# Recognition of a hemerythrin-like protein by a helical minibinder

An arginine stands beside a patch of alanine and leucine on a helical face of the target, a hemerythrin-like domain-containing protein from Cuniculiplasma. The binder is a miniprotein of 65 residues. All structures and binding outcomes here are computed predictions, not experimental measurements.

Target sequence: MDTGNYSKDVHKQSRLWLQKIMGDLEGGTLDLDLYNDFQTELKDHIFEEETFIFKMFKENGKLKNEILGLETEHAAMWRLTNLINSEIETKRFQKIEKYFDELFRILTQHNEREEQLIYSNLADSIHVAAKRPQDWVCKKLKS

Starting binder: MSIVEELAEAVDASPYDEVFDRIRELLAGMSDEEREELYDEVNEYSLDNGASMLAVAIDSVLEEL

Here is the predicted structure of the unmutated complex.
């Protein structure tokens, strides 16, 4: 599977998982295992994009402004997972539905932009398999 | 519409150089206290509306300064 098709499959799975989580929340439950799988896959996908895919375009002088937008969306989603995690850790579930609603909105917009801007411009290209370091944080939250 | 609401909508719709330049110009004209007040206003706005994109954009520009 090339990188473009793999990324579209990851985007579809992430959206389906988030919809399931949000449906459970509407019914008064939170599936922590599913949420943890979702946030791990999201962060691993962000790591792969920022470390290899976006870097490749930027090093060739391409898509710099478009990638600024995508990196901002990455940081917003990562920030939202931190807020959700804090609600879970403190057992204060007062804002968690709002955070998931915003996360779903940003993810939906982000995946569409990314597929149009990045993955439509990839040839049958390389899937880079590298493990995300445990302390790695997306670029716009590091700075 | 407030400046926070306008910026939040702008960043959500178009998180690119033009909107970041607007934020740079706005923050460059502010004291540290005014910047803290703006960030607090963004957080308060986000209680009802979601402003994670704007919060990230402001933090990103503040890190430059």
């Amino acid at each position: 599977m090339d990188t473009g098709n793999y990324s579209k499959d990851v985007h579809k799975q992430s959206r389906l998982w988030l919809q399931k989580i949000m449906g459970d929340l509407e019914g008064g439950t939170l599936d922590l295992d599913l949420y943890n799988d979702f946030q791990t896959e999201l962060k691993d996908h962000i790591f792969e994009e920022e470390t290899f895919i976006f870097k490749m375009f930027k090093e060739n002088g391409k898509l710099k402004n478009e990638i600024l937008g995508l990196e901002t969306e990455h940081a917003a989603m990562w920030r939202l997972t931190n807020l959700i995690n804090s609600e879970i850790e403190t057992k204060r579930f007062q804002k968690i539905e709002k955070y998931f609603d915003e996360l779903f909105r940003i993810l939906t917009q982000h995946n569409e932009r990314e597929e149009q801007l990045i993955y439509s411009n990839l040839a049958d290209s390389i899937h880079v398999a590298a493990k995300r370091p445990q302390d790695w944080v997306c670029k716009k939250l590091k700075s | 519409m407030s400046i926070v609401e306008e910026l939040a909508e702008a960043v959500d719709a178009s998180p690119y150089d033009e909107v970041f330049d607007r934020i740079r110009e706005l923050l460059a004209g502010m004291s540290d206290e005014e910047r803290e007040e703006l960030y607090d206003e963004v957080n308060e706005y986000s209680l009802d509306n979601g402003a994670s994109m704007l919060a990230v954009a402001i933090d990103s520009v503040l890190e430059e300064l």

In the starting model, that arginine, target R79, forms a hydrogen bond with binder S52. Each step mutates the parent sequence, the best binder so far, which is replaced only when a variant ranks better. Residues cited with numbers up to 63 are the binder's, and those from 65 upward are the target's.

Step 1. A13P, G50N, S52A and A55E together rank far worse. The variant cannot be placed reliably on the target. Alanine lacks the hydroxyl through which S52, in helix 4, bonds to target R79 and E102, a plausible cost, although the other mutations may contribute.

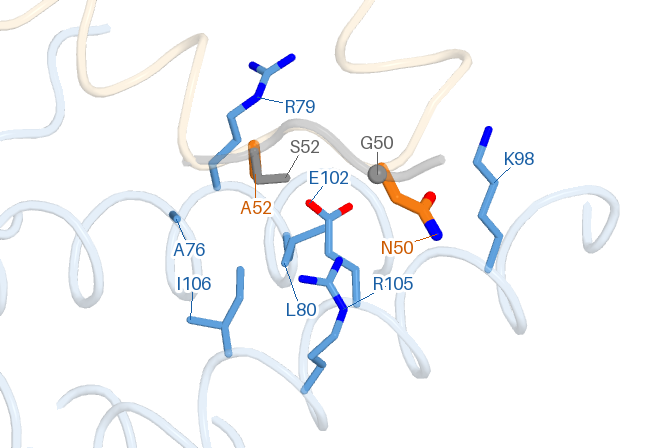
S52A and G50N, with old side chains gray and new ones orange, near target R79, E102 and R105 in blue. Throughout, dashed lines are the polar contacts of just the one model drawn; the text goes by what most predictions agree on, which may be fewer bonds.

Step 2. D17N, S46R, L47I and D48S are predicted to impair binding greatly. In the parent, D17 in helix 2 meets target N65, and the backbone of L47 in helix 3 bonds to target K98. No dependable complex emerges, perhaps because removing two acids and adding an arginine suits this partly basic surface poorly.

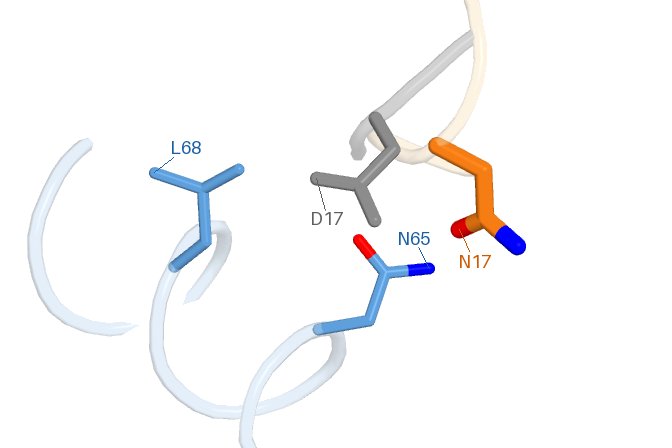
D17N beside target N65 and L68, with the variant laid onto the earlier design's pose.

Step 3. With F20V and D48N, the design ranks much worse. F20 in helix 2 rests against target L68 and T72, a contact the shorter valine does not keep. N48 gains a hydrogen bond to target K95, but the binder shifts and its loop residue P15 leaves target G69. The ring may help seat this end of the interface.

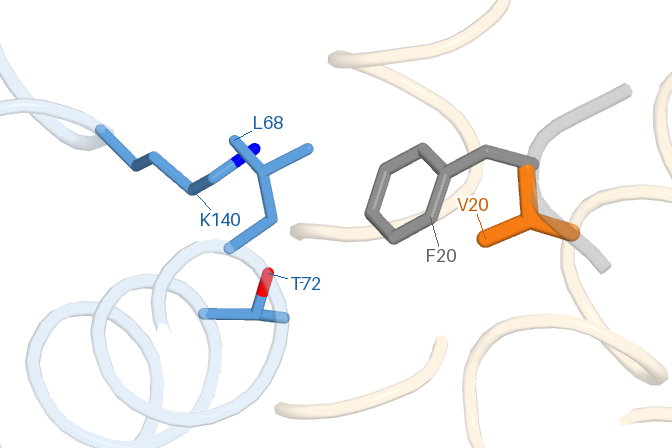
F20V with target L68, T72 and K140.

Step 4. Y16L and A51V rank far below the parent sequence. Y16 in helix 2 lies across target N65, E66 and G69, while loop residue A51 bonds through its backbone to target E102. Leucine may cover the surface at glycine less well than a flat ring, but the new complex is too uncertain to show this.

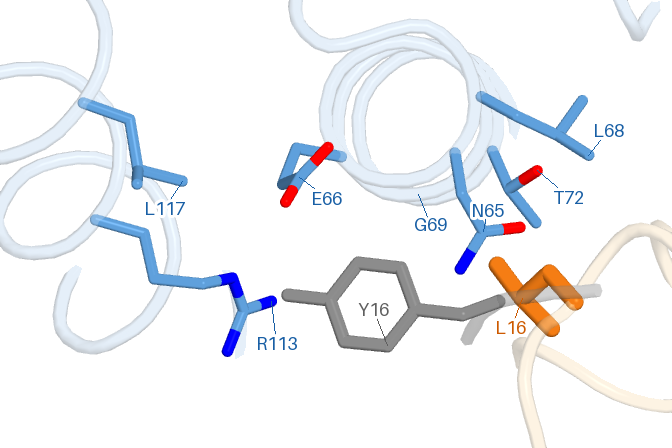
Y16L with target N65, E66 and G69.

Step 5. P15S, Y39P, L47V and D48L sharply impair predicted binding. Serine loses the proline's contacts with target G69 and T72, and the salt bridge from D12 to target R105 disappears, although V47 reaches target K95. P39 makes no lasting target contact, but proline could distort helix 3.

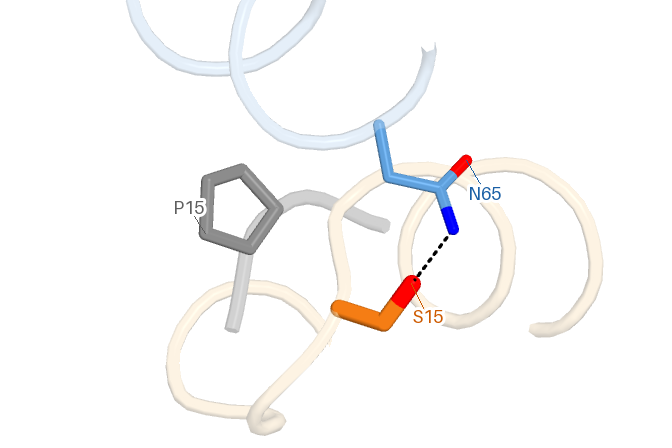
P15S near target N65, with the old binder laid onto the new pose.

Step 6. The pair Y16E and V56I ranks far worse. I56 in helix 4 adds target T72 to the valine's contacts with A75 and A76, but E16 only grazes target N65 and E66, and hydrogen bonds from D17, S52 and S60 are lost. Replacing a ring with an acid near E66 is a likely liability.

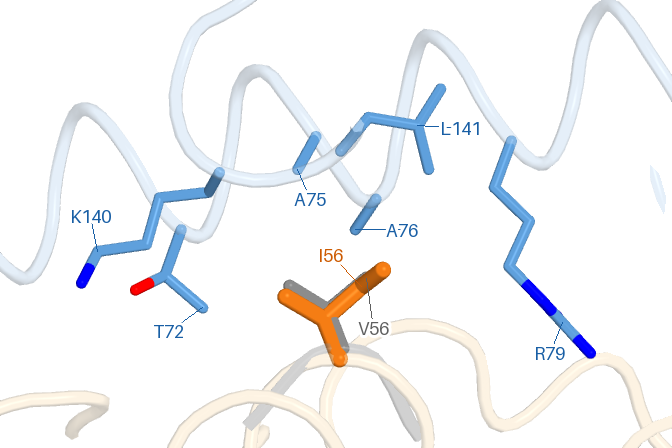
V56I with target T72, A75 and A76.

Step 7. D12N, A13V, S14E and D17S are predicted to impair binding. Helix 1 gives up its salt bridge to target R105 and its backbone bonds to Q109 and R113, while S17 only brushes target N65. New contacts, including a hydrogen bond from Y16 to target E73, apparently do not compensate.

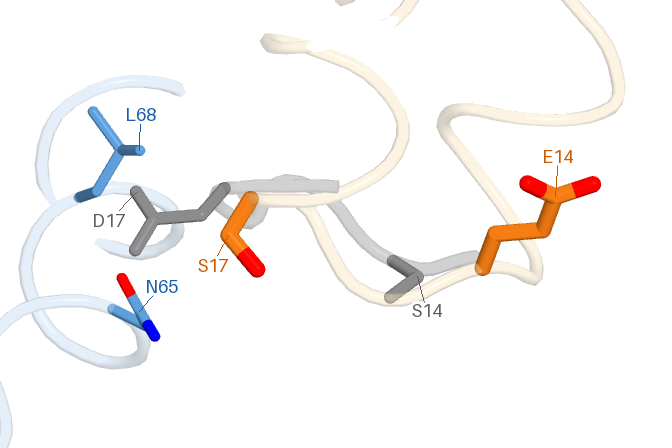
D17S and S14E with target N65 and L68.

Step 8. L47I and E63D rank better, and both enter the parent sequence. I47 trades a backbone bond to target K98 for contact with K95, whose long hydrocarbon stem can suit a nonpolar partner. In helix 4, D63 leaves target S143 and lightly meets K142. These modest changes do not clearly explain the gain.

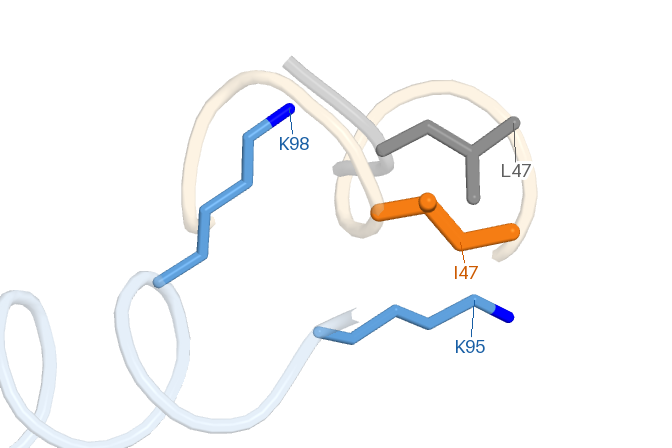
L47I with target K95 and K98.

Step 9. A13N, P15I, D17H and D63E rank much worse than the new parent. H17 still meets target N65 but without the backbone bond, and positions 13 and 15 lose their hold on target R113 and G69. E63 restores contact with target S143. Release of helix 1 and the following loop probably contributes to the decline.

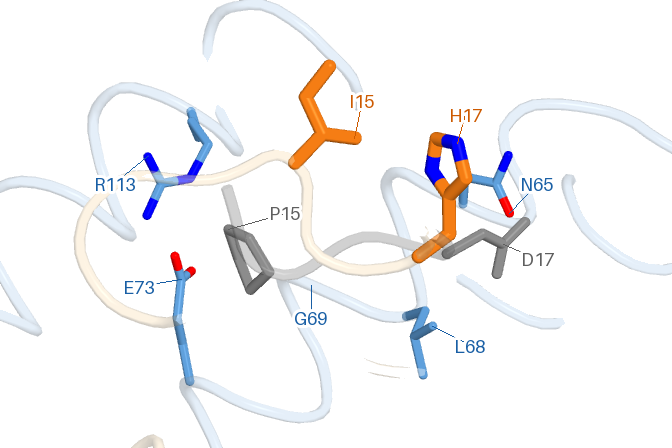
D17H and P15I with target N65, G69 and R113.

Step 10. N43Q and D48K, both in helix 3, are predicted to impair binding severely. Q43 preserves the parent's hydrogen bond to target R79, but K48 abolishes the salt bridge that D48 now makes with target K98, and the binder moves. Reversing the charge opposite a lysine seems the likelier cause.

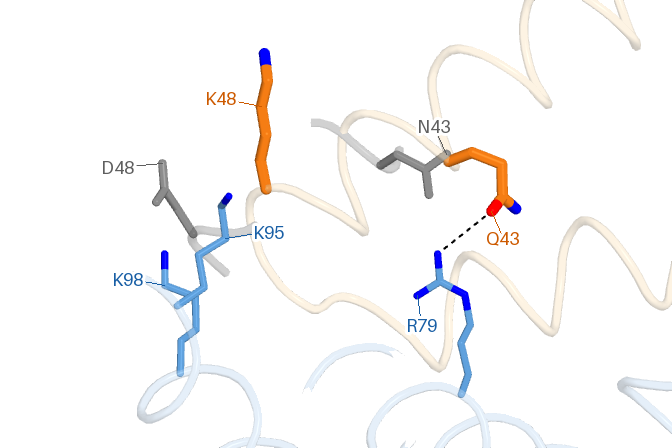
N43Q and D48K with target R79, K95 and K98.

Step 11. The combination Y16N, D17L, F20V and S52Y ranks far worse. It alters the helix 2 residues facing target N65, L68 and G69, and puts a large ring where serine fits against target A76, L80 and E102. No trustworthy arrangement results, so lost contact cannot be distinguished from crowding.

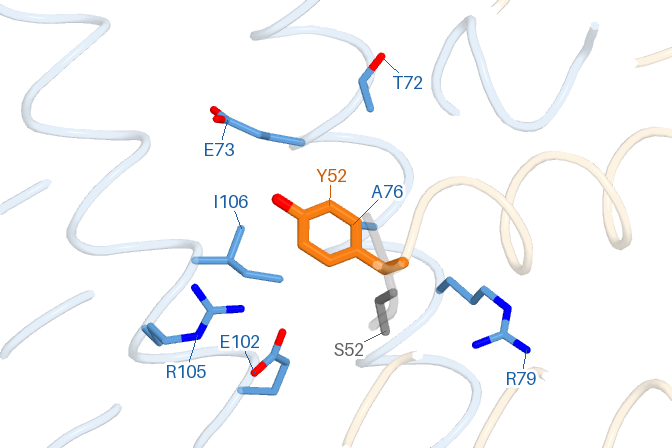
S52Y with target A76, R79 and E102.

Step 12. D12F, S14T, M53I and D63S greatly impair predicted binding. Phenylalanine cannot keep the D12 salt bridge to target R105, S63 loses touch with the target, and P15 leaves target G69. In helix 4, I53 contacts target I106 in place of T72, E73 and A76. The scattered losses may add up.

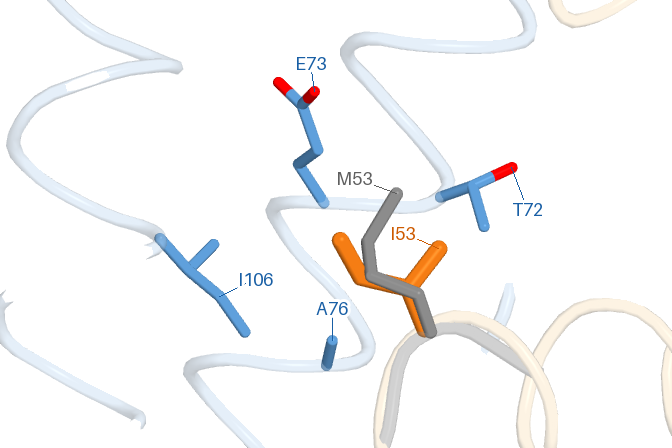
M53I with target T72, E73, A76 and I106.

Step 13. N43E, M53I, A57I and S60N are predicted to improve binding, and all are carried forward. E43 turns a hydrogen bond with target R79 into a salt bridge. I53 moves to target I106, while I57 reaches T72, which alanine does not. N60 bonds to the backbone of target K140 and lies against K140 and K142. Y16 also engages target T72 and E73. Together these gains seem to outweigh the loss of bonds from D12 and P15.

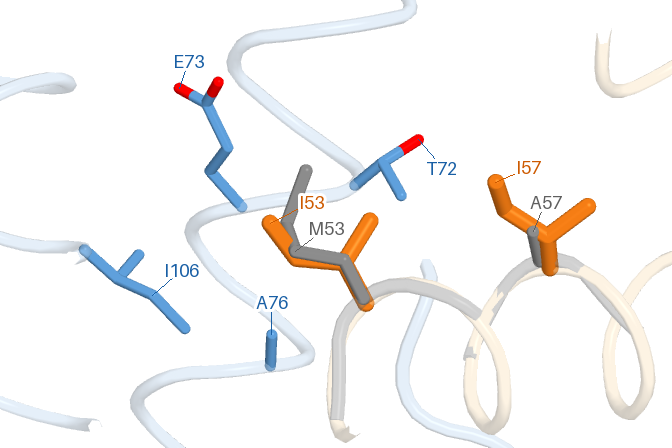
M53I and A57I with target T72, A76 and I106.

Step 14. P15S with I53F ranks far worse. P15 now has little target contact to lose, and F53 keeps target I106 while adding E73 and A76. However, the salt bridge from D48 to target K98 gives way to a backbone bond. The ring may disturb the fit, though the contacts do not fully explain so large a fall.

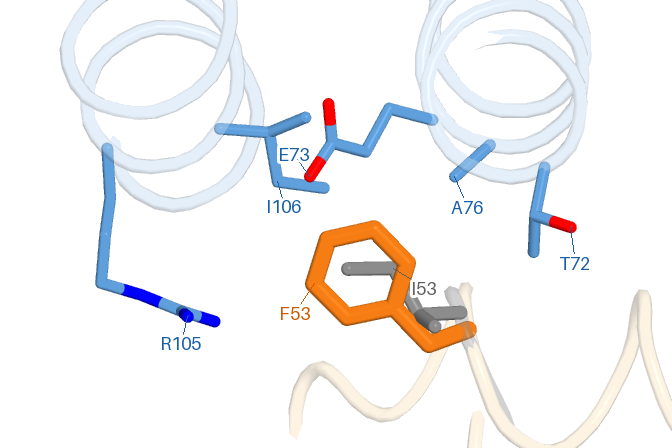
I53F with target E73, A76 and I106.

Step 15. P15L, E43I, A51V and N60D are predicted to impair binding markedly. I43 cannot pair with the charge of target R79, and D48 loses its salt bridge to K98, although V51 keeps the backbone bond to E102. D60 exchanges a bond to the backbone of target K140 for a salt bridge, apparently too little in return.

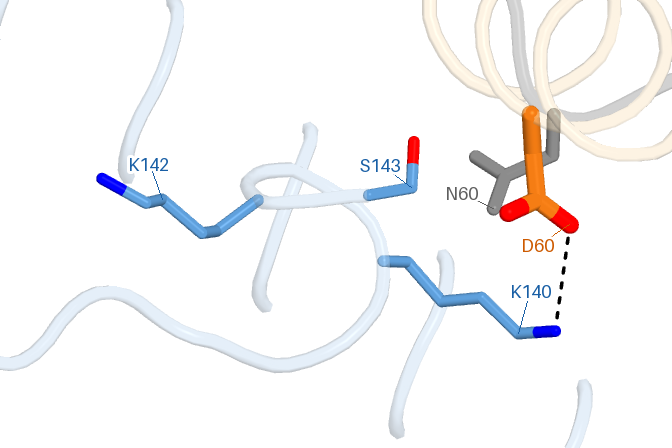
N60D with target K140, K142 and S143.

Step 16. I47L, S52Q, I53V and I58F rank about level with the parent sequence, which is retained. Q52 stays against target A76 and L80 and bonds to R79, while V53 only skims I106 and F58 makes no lasting contact. L47 swaps target K95 for L83 and K98. A new salt bridge from D59 to target R79 may offset the one lost between D48 and K98.

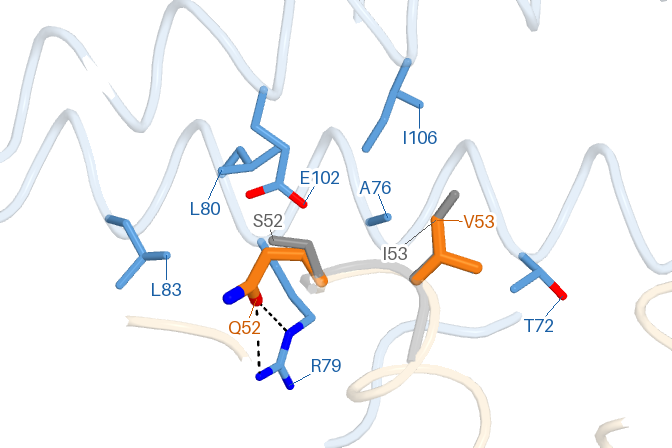
S52Q and I53V with target A76, R79, E102 and I106.

Step 17. I53R and D63S leave predicted binding essentially unchanged and are not adopted. R53 lies against target A76 and I106, perhaps using its stem as a nonpolar surface, despite the like charge of target R105 nearby. S63 still touches target K142 but lacks the salt bridge that D63 now makes, suggesting that this bridge is dispensable.

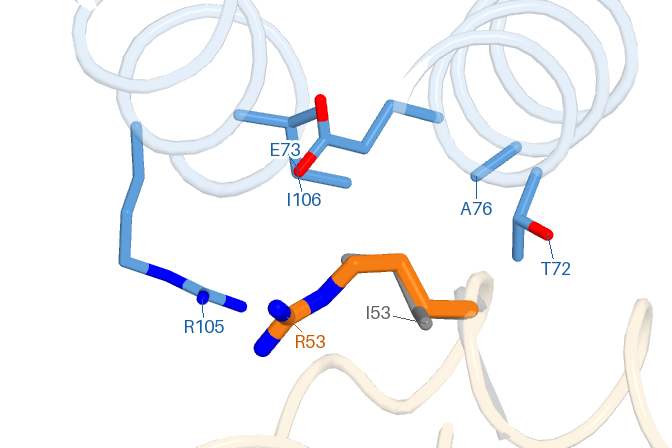
I53R with target A76, R105 and I106.

Step 18. Y16H and S46R rank worse. Histidine keeps the contact with target G69 and the hydrogen bond to E73 but loses T72, while R46 in helix 3 brings a positive charge close to target R79. The smaller ring, the repulsion or both could be responsible.

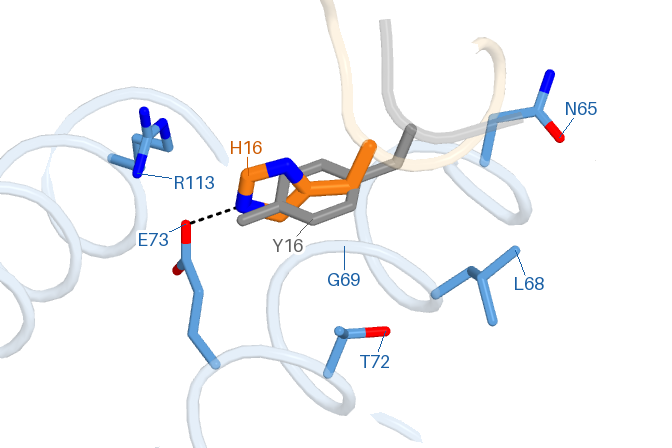
Y16H with target G69, T72 and E73.

The best design overall comes from step 13 and carries N43E, L47I, M53I, A57I, S60N and E63D. It ranks better than the start, and its interface is predicted with confidence.

Final binder: MSIVEELAEAVDASPYDEVFDRIRELLAGMSDEEREELYDEVEEYSIDNGASILAVIIDNVLDEL

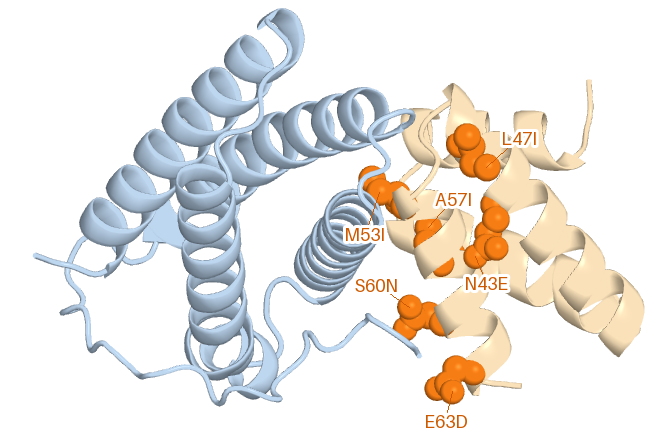
The final complex, with the target pale blue, the binder pale orange and side chains that differ from the start as orange spheres.

Because no mutation is tested alone, the preferences at each position are inferences. At the center, the predictions favor aliphatic side chains on helix 4: I53, V56 and I57 cover target T72, A75, A76 and I106. Position 53 also tolerates valine or arginine in the combinations tried. Position 52 suits a hydrogen-bonding serine or glutamine near target R79 and E102. On helix 2, the predictions favor aromatic Y16 over target G69 and E73, D17 at N65, and F20 against L68.

Around this center, they favor acids at 43 and 48 facing target R79 and K98, isoleucine at 47 against K95, and asparagine at 60 beside the backbone of K140, with the acid at 63 less important. They argue against positive charge at 46 or 48, smaller side chains at 16 or 20, bulky rings at 52 or 53, and replacing P15.